# Reading a nanobody interface on a molybdopterin sulfur carrier

The surface covered by this nanobody ran from an exposed strand and its neighbouring loop across several short helical stretches, mixing charged side chains with a hydrophobic patch. It belonged to a Kickxellaceae sulfur carrier required for molybdopterin biosynthesis, or possibly to one domain of that protein.

Target sequence: MVSVKVLYFASARDAAKNLEYETVTLSEDTGPRMTSVVDAITRRHPGLAAVLQTAAFSHNQVYCSGDDLEDIQVKDGDEIGIIPPVSGG

Starting nanobody: QVQLVESGGGLVQAGGSLRLSCAASGFTVSEYNMYWYRQAPGKEREWVAAIIVVFGATRYADSVKGRFTISRDNAKNTVYLQMNSLKPEDTAVYYCNVPIESDDGIVYYYWGQGTQVTVSA

Backbone model:
């Protein structure tokens, strides 16, 4: 199993019931996609759907674009940052 | 019970087209990210195409961009892969995939049994 930590910043935290972070666990040992993590958190927190349209993302503290998420595979212990723009929405 | 059944594979000449279908049951295709993967003999399974619900977007691997189109028919609960301008390099077993988070908080990956696509030179 792969477990990743999702960190919520600014308006993302507001949309995620004020959680600073939470864990997503995936049963696939090889090649789980970052988009599966994003889908899981959106189902847990429907209000994130709007926030995610304009948010930046980080993968282990490295900035990544929403357009690139489908190519990113996550590993056990990875951290994913959800970083909305400065306006906070 | 989540089930995925691929169909539409076959033998086709280079330059030809095929349309693959993935009939889904046990979930609603419009509510989940849906993926196509393929696996050629002696190679690892590789991602081909996706529908990403939160972004309302389709995405493609560079090797198929401009030639393949993923779509869905919500009334039939079915996802399609339209494959045009086929090349021998596209020869593979094609798999439909859906990741679904269950009540235990774990995201499970569900796969169909695959459909063979063979592209002759």
């Amino acid at each position: 199993m792969v477990s990743v930590k999702v960190l919520y910043f600014a308006s993302a935290r507001d949309a995620a019931k004020n959680l600073e972070y939470e864990t997503v666990t995936l049963s696939e040992d090889t090649g789980p996609r970052m988009t599966s993590v994003v889908d899981a958190i959106t189902r847990r927190h429907p209000g994130l759907a709007a926030v995610l349209q304009t948010a930046a993302f980080s993968h282990n503290q490295v900035y990544c674009s929403g357009d690139d998420l489908e190519d990113i595979q996550v590993k056990d212990g990875d951290e994913i940052g959800i970083i909305p723009p400065v306006s906070g929405g | 019970q989540v089930q995925l059944v691929e169909s539409g594979g076959g033998l086709v000449q280079a330059g030809g087209s095929l349309r693959l279908s993935c009939a889904a049951s046990g979930f609603t295709v419009s509510e989940y990210n849906m993926y196509w993967y393929r696996q050629a003999p002696g190679k690892e399974r590789e991602w081909v195409a996706a529908i990403i619900v939160v972004f309302g977007a389709t995405r493609y691997a560079d090797s198929v961009k401009g030639r393949f189109t993923i779509s869905r028919d919500n009334a039939k609960n079915t996802v399609y892969l339209q494959m045009n301008s086929l090349k021998p390099e596209d020869t593979a077993v094609y798999y439909c995939n859906v990741p679904i988070e269950s009540d235990d908080g774990i995201v499970y990956y569900y796969w169909g049994q695959g459909t063979q696509v063979t592209v002759s030179a």

No experimental measurements were used; all structures and binding effects were computational predictions. Residues are numbered sequentially along each chain, without an antibody numbering scheme.

At the outset, the binder's CDR3 loop lay along target residues Thr25 to Ser27, CDR1 met the helix running from Thr35 to Arg44, and CDR2 reached toward Leu52, Phe57 and Glu70. Each design was built on the reference, meaning the best design so far, and its replacements were kept only if it improved on that reference.

1. Variant G56D had a higher predicted target affinity than the starting nanobody and became the reference. Neither glycine nor aspartate at this CDR2 position made a steady target contact. Elsewhere, the binder's Tyr109 gained packing against target Ser36, but the contacts did not explain how the replacement helped.

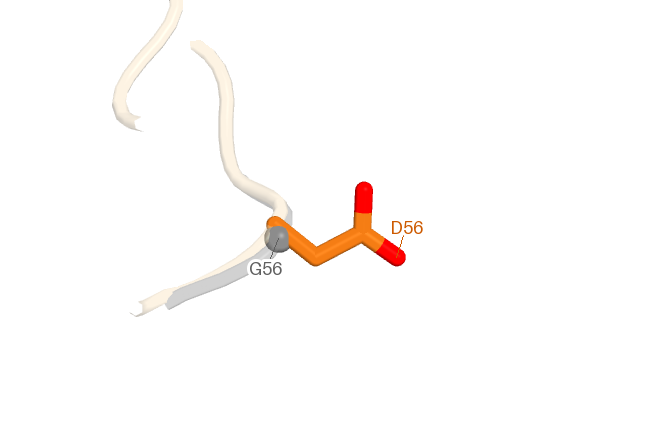
G56D, with no target residue near enough to draw; close-ups show old side chains in gray, new ones in orange and target residues in blue. In every panel, a dashed line is a polar contact in that particular model; the discussion ignores those that don't recur across predictions.

2. With A50V, R59Q and Y108T together, the nanobody was predicted to bind far less strongly, and no reliable pose emerged. In CDR2, Ala50 had grazed target Glu70, while Arg59 had formed salt bridges with Asp67 and Glu70. CDR3's Tyr108 had rested on target Ser27. Losing a positive charge beside two acids was a plausible cause, though it was not isolated.

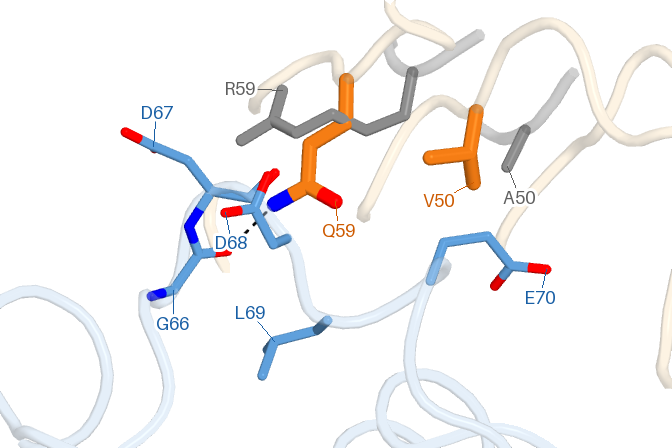
R59Q and A50V beside target residues Gly66 to Glu70.

3. For the N33D, P99A and I100V variant, predicted binding deteriorated sharply, leaving no dependable pose. CDR1's Asn33 had hydrogen-bonded to the backbone of target Thr35 and packed against Asp39, so an aspartate there may have been repelled. In CDR3, Pro99 had touched target Ser36, and Ile100 had no steady partner.

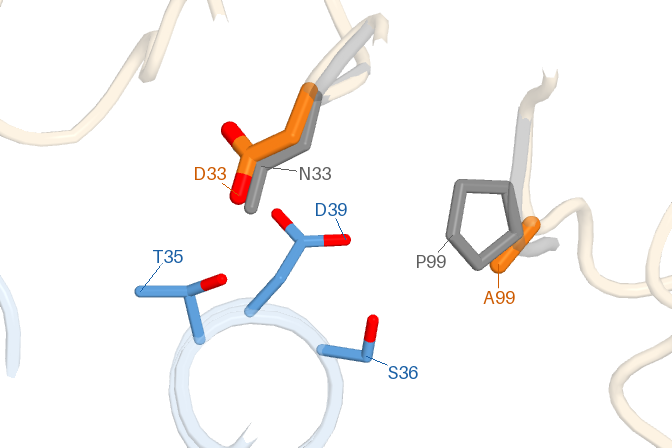
N33D and P99A overlaid on the reference pose, near target Thr35, Ser36 and Asp39.

4. On this prediction, Y32R, I106R and Y109K would make binding much weaker. The complex could not be modelled with confidence. The binder's Tyr32 had leaned on target Arg43, Ile106 on Met1, Thr25 and Ser27, and Tyr109 on Glu28, Pro32 and Ser36, with hydrogen bonds to Ser36 and the Arg33 backbone. Flexible, positively charged side chains probably made poor substitutes for these packing groups, especially near target arginines.

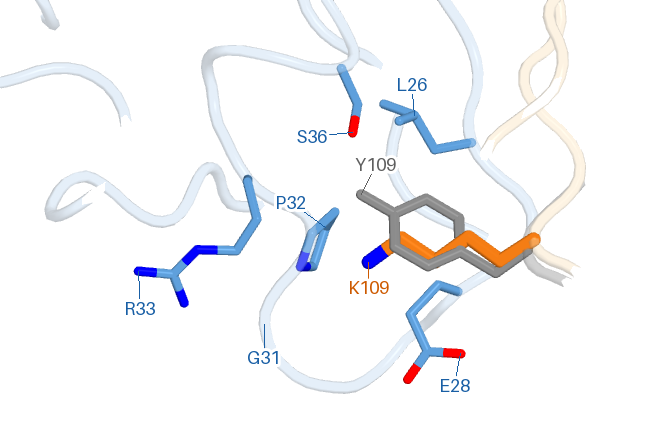
Y109K overlaid on the reference pose, with target residues including Glu28, Pro32, Arg33 and Ser36.

5. Variant T28S, E31D and V107I had a predicted affinity similar to the reference's. Binder position 28 stayed without a steady contact, and Asp31 kept the backbone hydrogen bond to target Arg43. Ile107 preserved the backbone pairing with target Thr25 and Ser27 and extended its packing from Leu26 to Val24 and Ala40. That brought no net gain, and the binder's Ile52 lost contact with target Glu70.

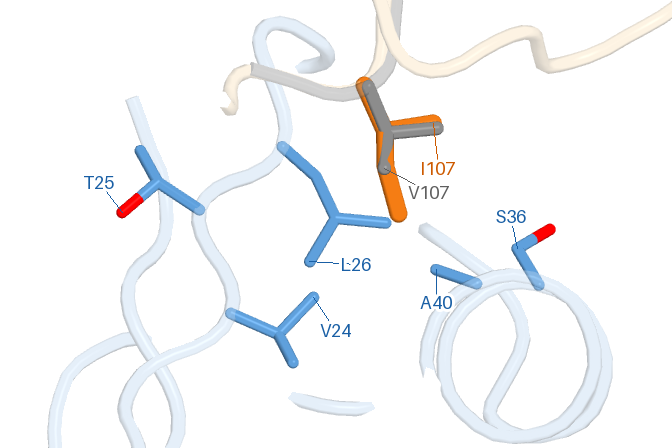
V107I among target Val24, Thr25, Leu26, Ser36 and Ala40.

6. Tested alone, Y108H was predicted to bind about as strongly as the reference. The tyrosine had packed against target Ser27, whereas histidine only brushed it, suggesting that this CDR3 contact contributed little.

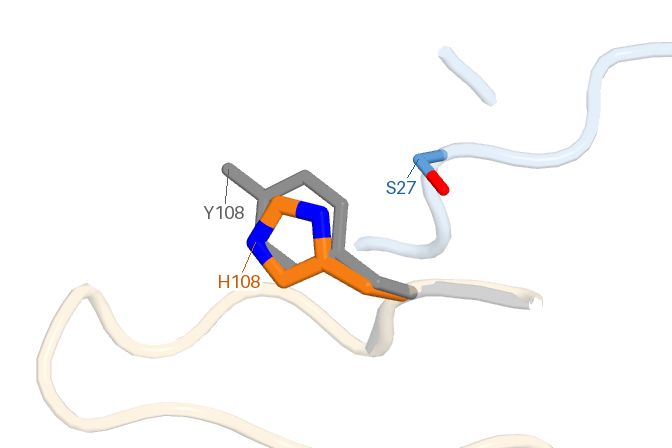
Y108H next to target Ser27.

7. For the D104P and Y108H variant, modelled binding fell steeply and no trustworthy pose was found. Since Y108H alone had been neutral, suspicion fell on D104P. The binder's Asp104 had no steady target contact, but proline restricts the backbone and may have distorted CDR3 just before the stretch that paired with the target.

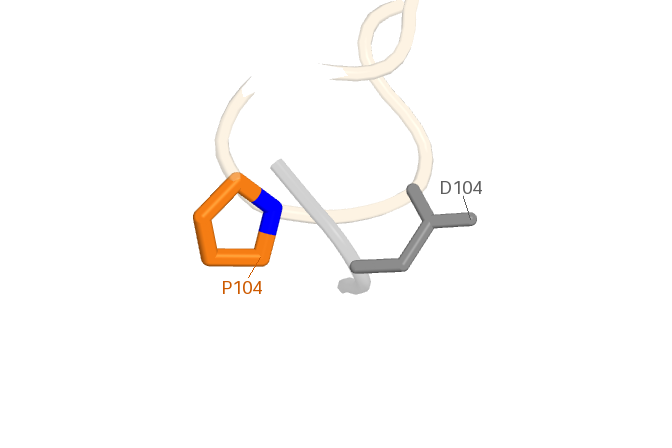
D104P overlaid on the reference pose, with no target residue close enough to draw.

8. Combining E31F, Y32N and Y108S would, on this prediction, weaken binding greatly. The pose shifted. The binder's Phe31 retained the backbone hydrogen bond to target Arg43, but Asn32 scarcely reached that arginine, Ser108 only skimmed Ser27, and Ile52 left Glu70. An aromatic ring can lie flat against arginine, so losing Tyr32 may have mattered, though the replacements could not be separated.

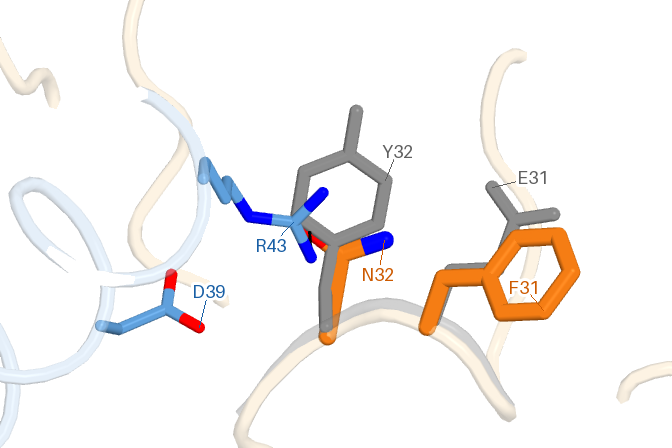
Y32N and E31F near target Asp39 and Arg43.

9. Variant N33H, Y35H and Y109W had a far lower predicted affinity. Both new CDR1 histidines hydrogen-bonded to target Glu70, while the earlier bonds from those positions to Thr35 disappeared. The binder's Trp109 packed against target Ser27, Asp29, Pro32 and Ser36 but lacked the tyrosine's hydrogen bonds. Other contacts rearranged too, with binder Val54 leaving target Ala49 and Pro99 leaving Ser36. The new interactions apparently failed to compensate for the disturbed fit.

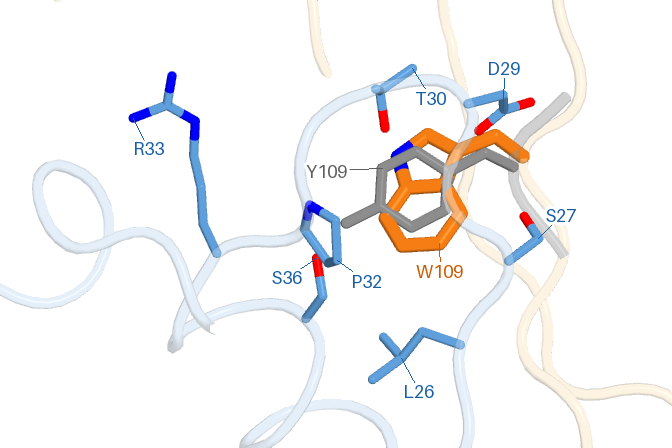
Y109W with target residues including Ser27, Asp29, Pro32 and Ser36.

10. A nanobody carrying I52F, F55G and R59F was expected to bind far less strongly, and had no credible pose. In CDR2, Ile52 had touched target Thr35 and Glu70, and Phe55 had covered Leu52, Phe57 and Leu69. Glycine offered that hydrophobic patch no side chain, and Phe59 could not form the arginine's salt bridges. Either loss might have contributed.

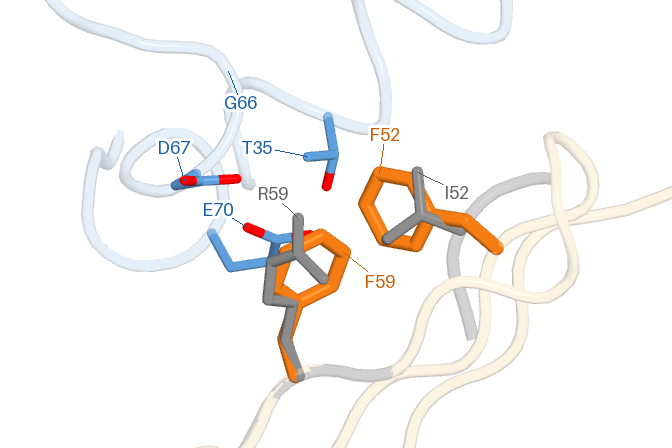
R59F and I52F overlaid on the reference pose, near target Thr35, Gly66, Asp67 and Glu70.

11. For the F55W, I106R and Y108R variant, computed binding worsened markedly, with no reliable placement. Tryptophan may have been too bulky for the site that the binder's Phe55 occupied. However, the design also put two charges into CDR3, where neutral side chains had packed against target Met1, Thr25 and Ser27.

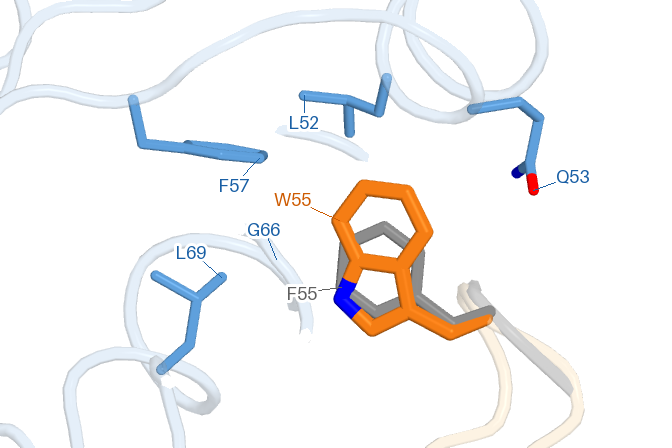
F55W overlaid on the reference pose, facing target Leu52, Gln53, Phe57, Gly66 and Leu69.

12. On this prediction, P99A, V107I and Y108H would leave binding essentially unchanged. The binder's Ala99 and His108 touched the target more lightly than their predecessors, while Ile107 kept its backbone bonds and added packing against target Val24, Ser36 and Ala40. The tolerance of P99A here pointed toward the other replacements as the trouble in design 3.

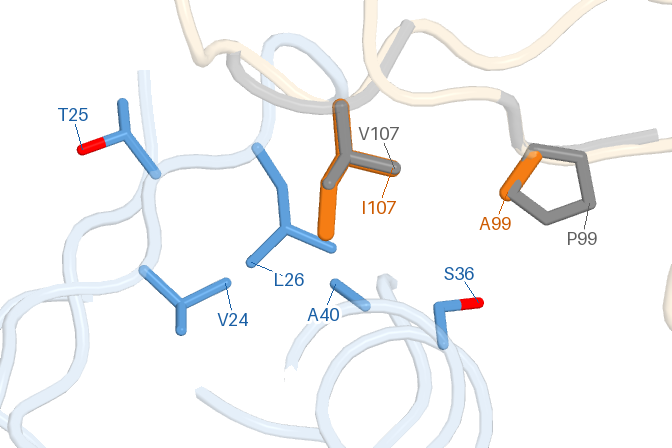
V107I and P99A near target Val24, Thr25, Leu26, Ser36 and Ala40.

13. Variant F55S and Y108P had a much lower predicted affinity and no convincing pose. Serine was small and polar where the binder's Phe55 had met target Leu52, Phe57 and Leu69. Proline, replacing the tyrosine on target Ser27, may also have strained the adjacent backbone pairing made by the binder's Val107.

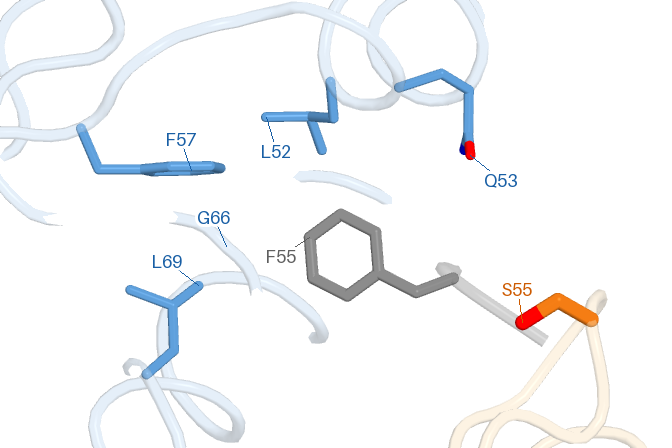
F55S overlaid on the reference pose, with target residues including Leu52, Phe57 and Leu69.

14. With Y32W, I52D and I106P, the nanobody was predicted to bind far more weakly and could not be placed reliably. Trp32 enlarged the ring that had met target Arg43, Asp52 brought a negative charge near target Glu70, and Pro106 constrained the CDR3 segment lying along Thr25 and Ser27. Any of these could have been responsible.

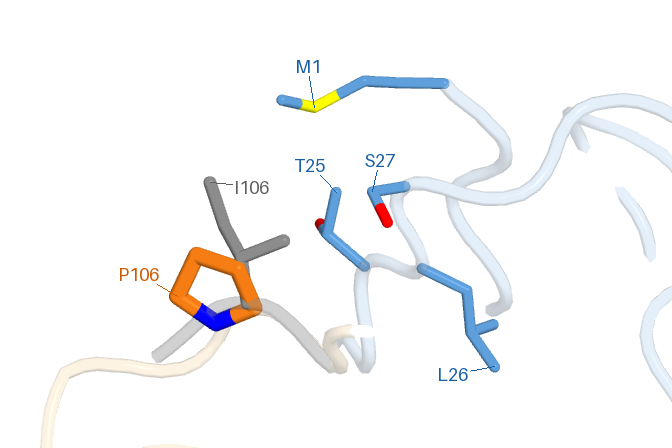
I106P overlaid on the reference pose, beside target Met1, Thr25, Leu26 and Ser27.

15. For the Y108H and Y109F variant, predicted binding improved, making it the new reference. His108 again only brushed target Ser27. Phe109 gave up the tyrosine's hydrogen bonds and packed against target Leu26 and Glu28. Meanwhile, binder Tyr35 gained a hydrogen bond to target Ser36, Trp47 packed against Arg33, and Ile52 left Glu70. Because Y108H alone had been neutral, Y109F was the likelier contributor, perhaps because removing its hydroxyl freed Ser36 for another partner.

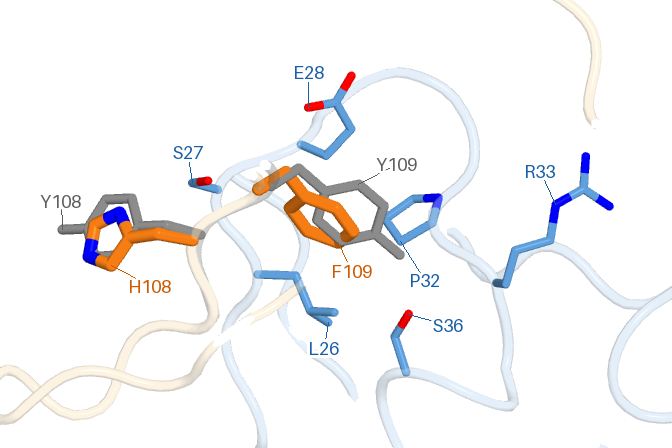
Y109F and Y108H with target Leu26, Ser27, Glu28, Pro32, Arg33 and Ser36.

16. Together, F55N and R59Q would make predicted binding much weaker, and they yielded no dependable pose. The binder's Phe55 had covered the hydrophobic patch, while Arg59 had formed a salt bridge with target Asp67 and packed against Glu70. Neutral amides supplied neither a nonpolar ring nor a charge, which probably undermined CDR2's hold.

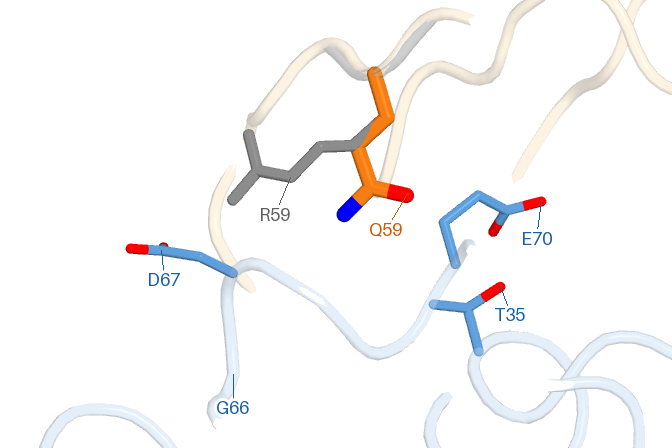
R59Q overlaid on the reference pose, near target Thr35, Gly66, Asp67 and Glu70.

17. Variant E31D, P99A and S102G had a higher predicted affinity and became the reference. The binder's Asp31 kept the backbone bond to target Arg43, Ala99 lightly touched Ser36 and Asp39, and position 102 still had no steady contact. The contacts did not account for the gain. Glycine may have relaxed CDR3, but it was never tested alone.

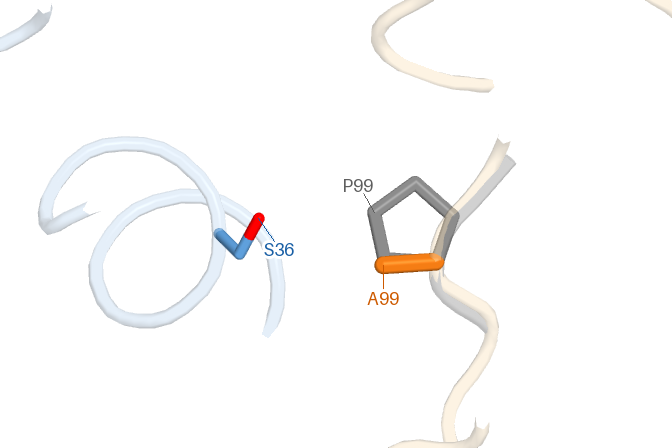
P99A beside target Ser36.

Design 17 was the best overall, carrying E31D, G56D, P99A, S102G, Y108H and Y109F. Its interface was modelled confidently, and its predicted binding was far better than that of the starting nanobody.

Final nanobody: QVQLVESGGGLVQAGGSLRLSCAASGFTVSDYNMYWYRQAPGKEREWVAAIIVVFDATRYADSVKGRFTISRDNAKNTVYLQMNSLKPEDTAVYYCNVAIEGDDGIVHFYWGQGTQVTVSA

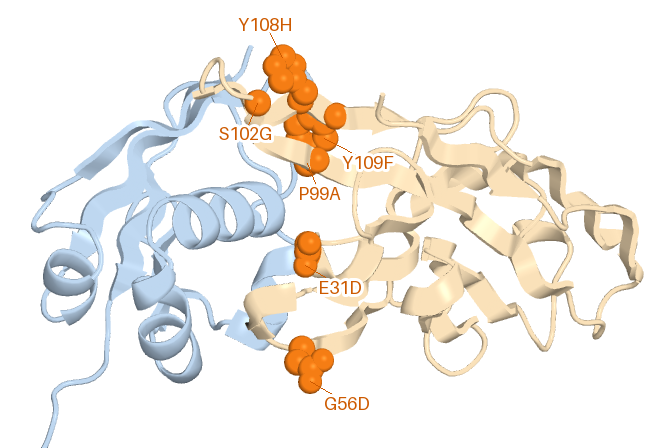
The final complex, with the target in pale blue, the binder in pale orange and side chains differing from the start as orange spheres.

For this target, the predictions favored a CDR3 whose backbone paired with target Thr25 and Ser27 through valine or isoleucine at binder position 107. Around it, the best design had hydrophobic Ile106, Phe109 against target Leu26 and Pro32, and Glu101 in a salt bridge with target Arg44. In CDR1, the favored residues were Tyr32 against target Arg43, and Asn33 and Tyr35 as hydrogen-bond partners for target Thr35. In CDR2, they were Ile52 against target Thr35, Phe55 on the patch formed by Leu52, Phe57 and Leu69, and Arg59 beside Glu70, although its salt bridges were absent from the final model.

The predictions argued against prolines at binder positions 104, 106 and 108, positive charges at 32, 106 and 109, acids at 33 and 52, and the tested replacements of Phe55 and Arg59. These warnings came from combined changes, so they remained tentative for any single residue. The designs with better predicted binding kept the main packing groups and backbone pairing, and made small changes around them.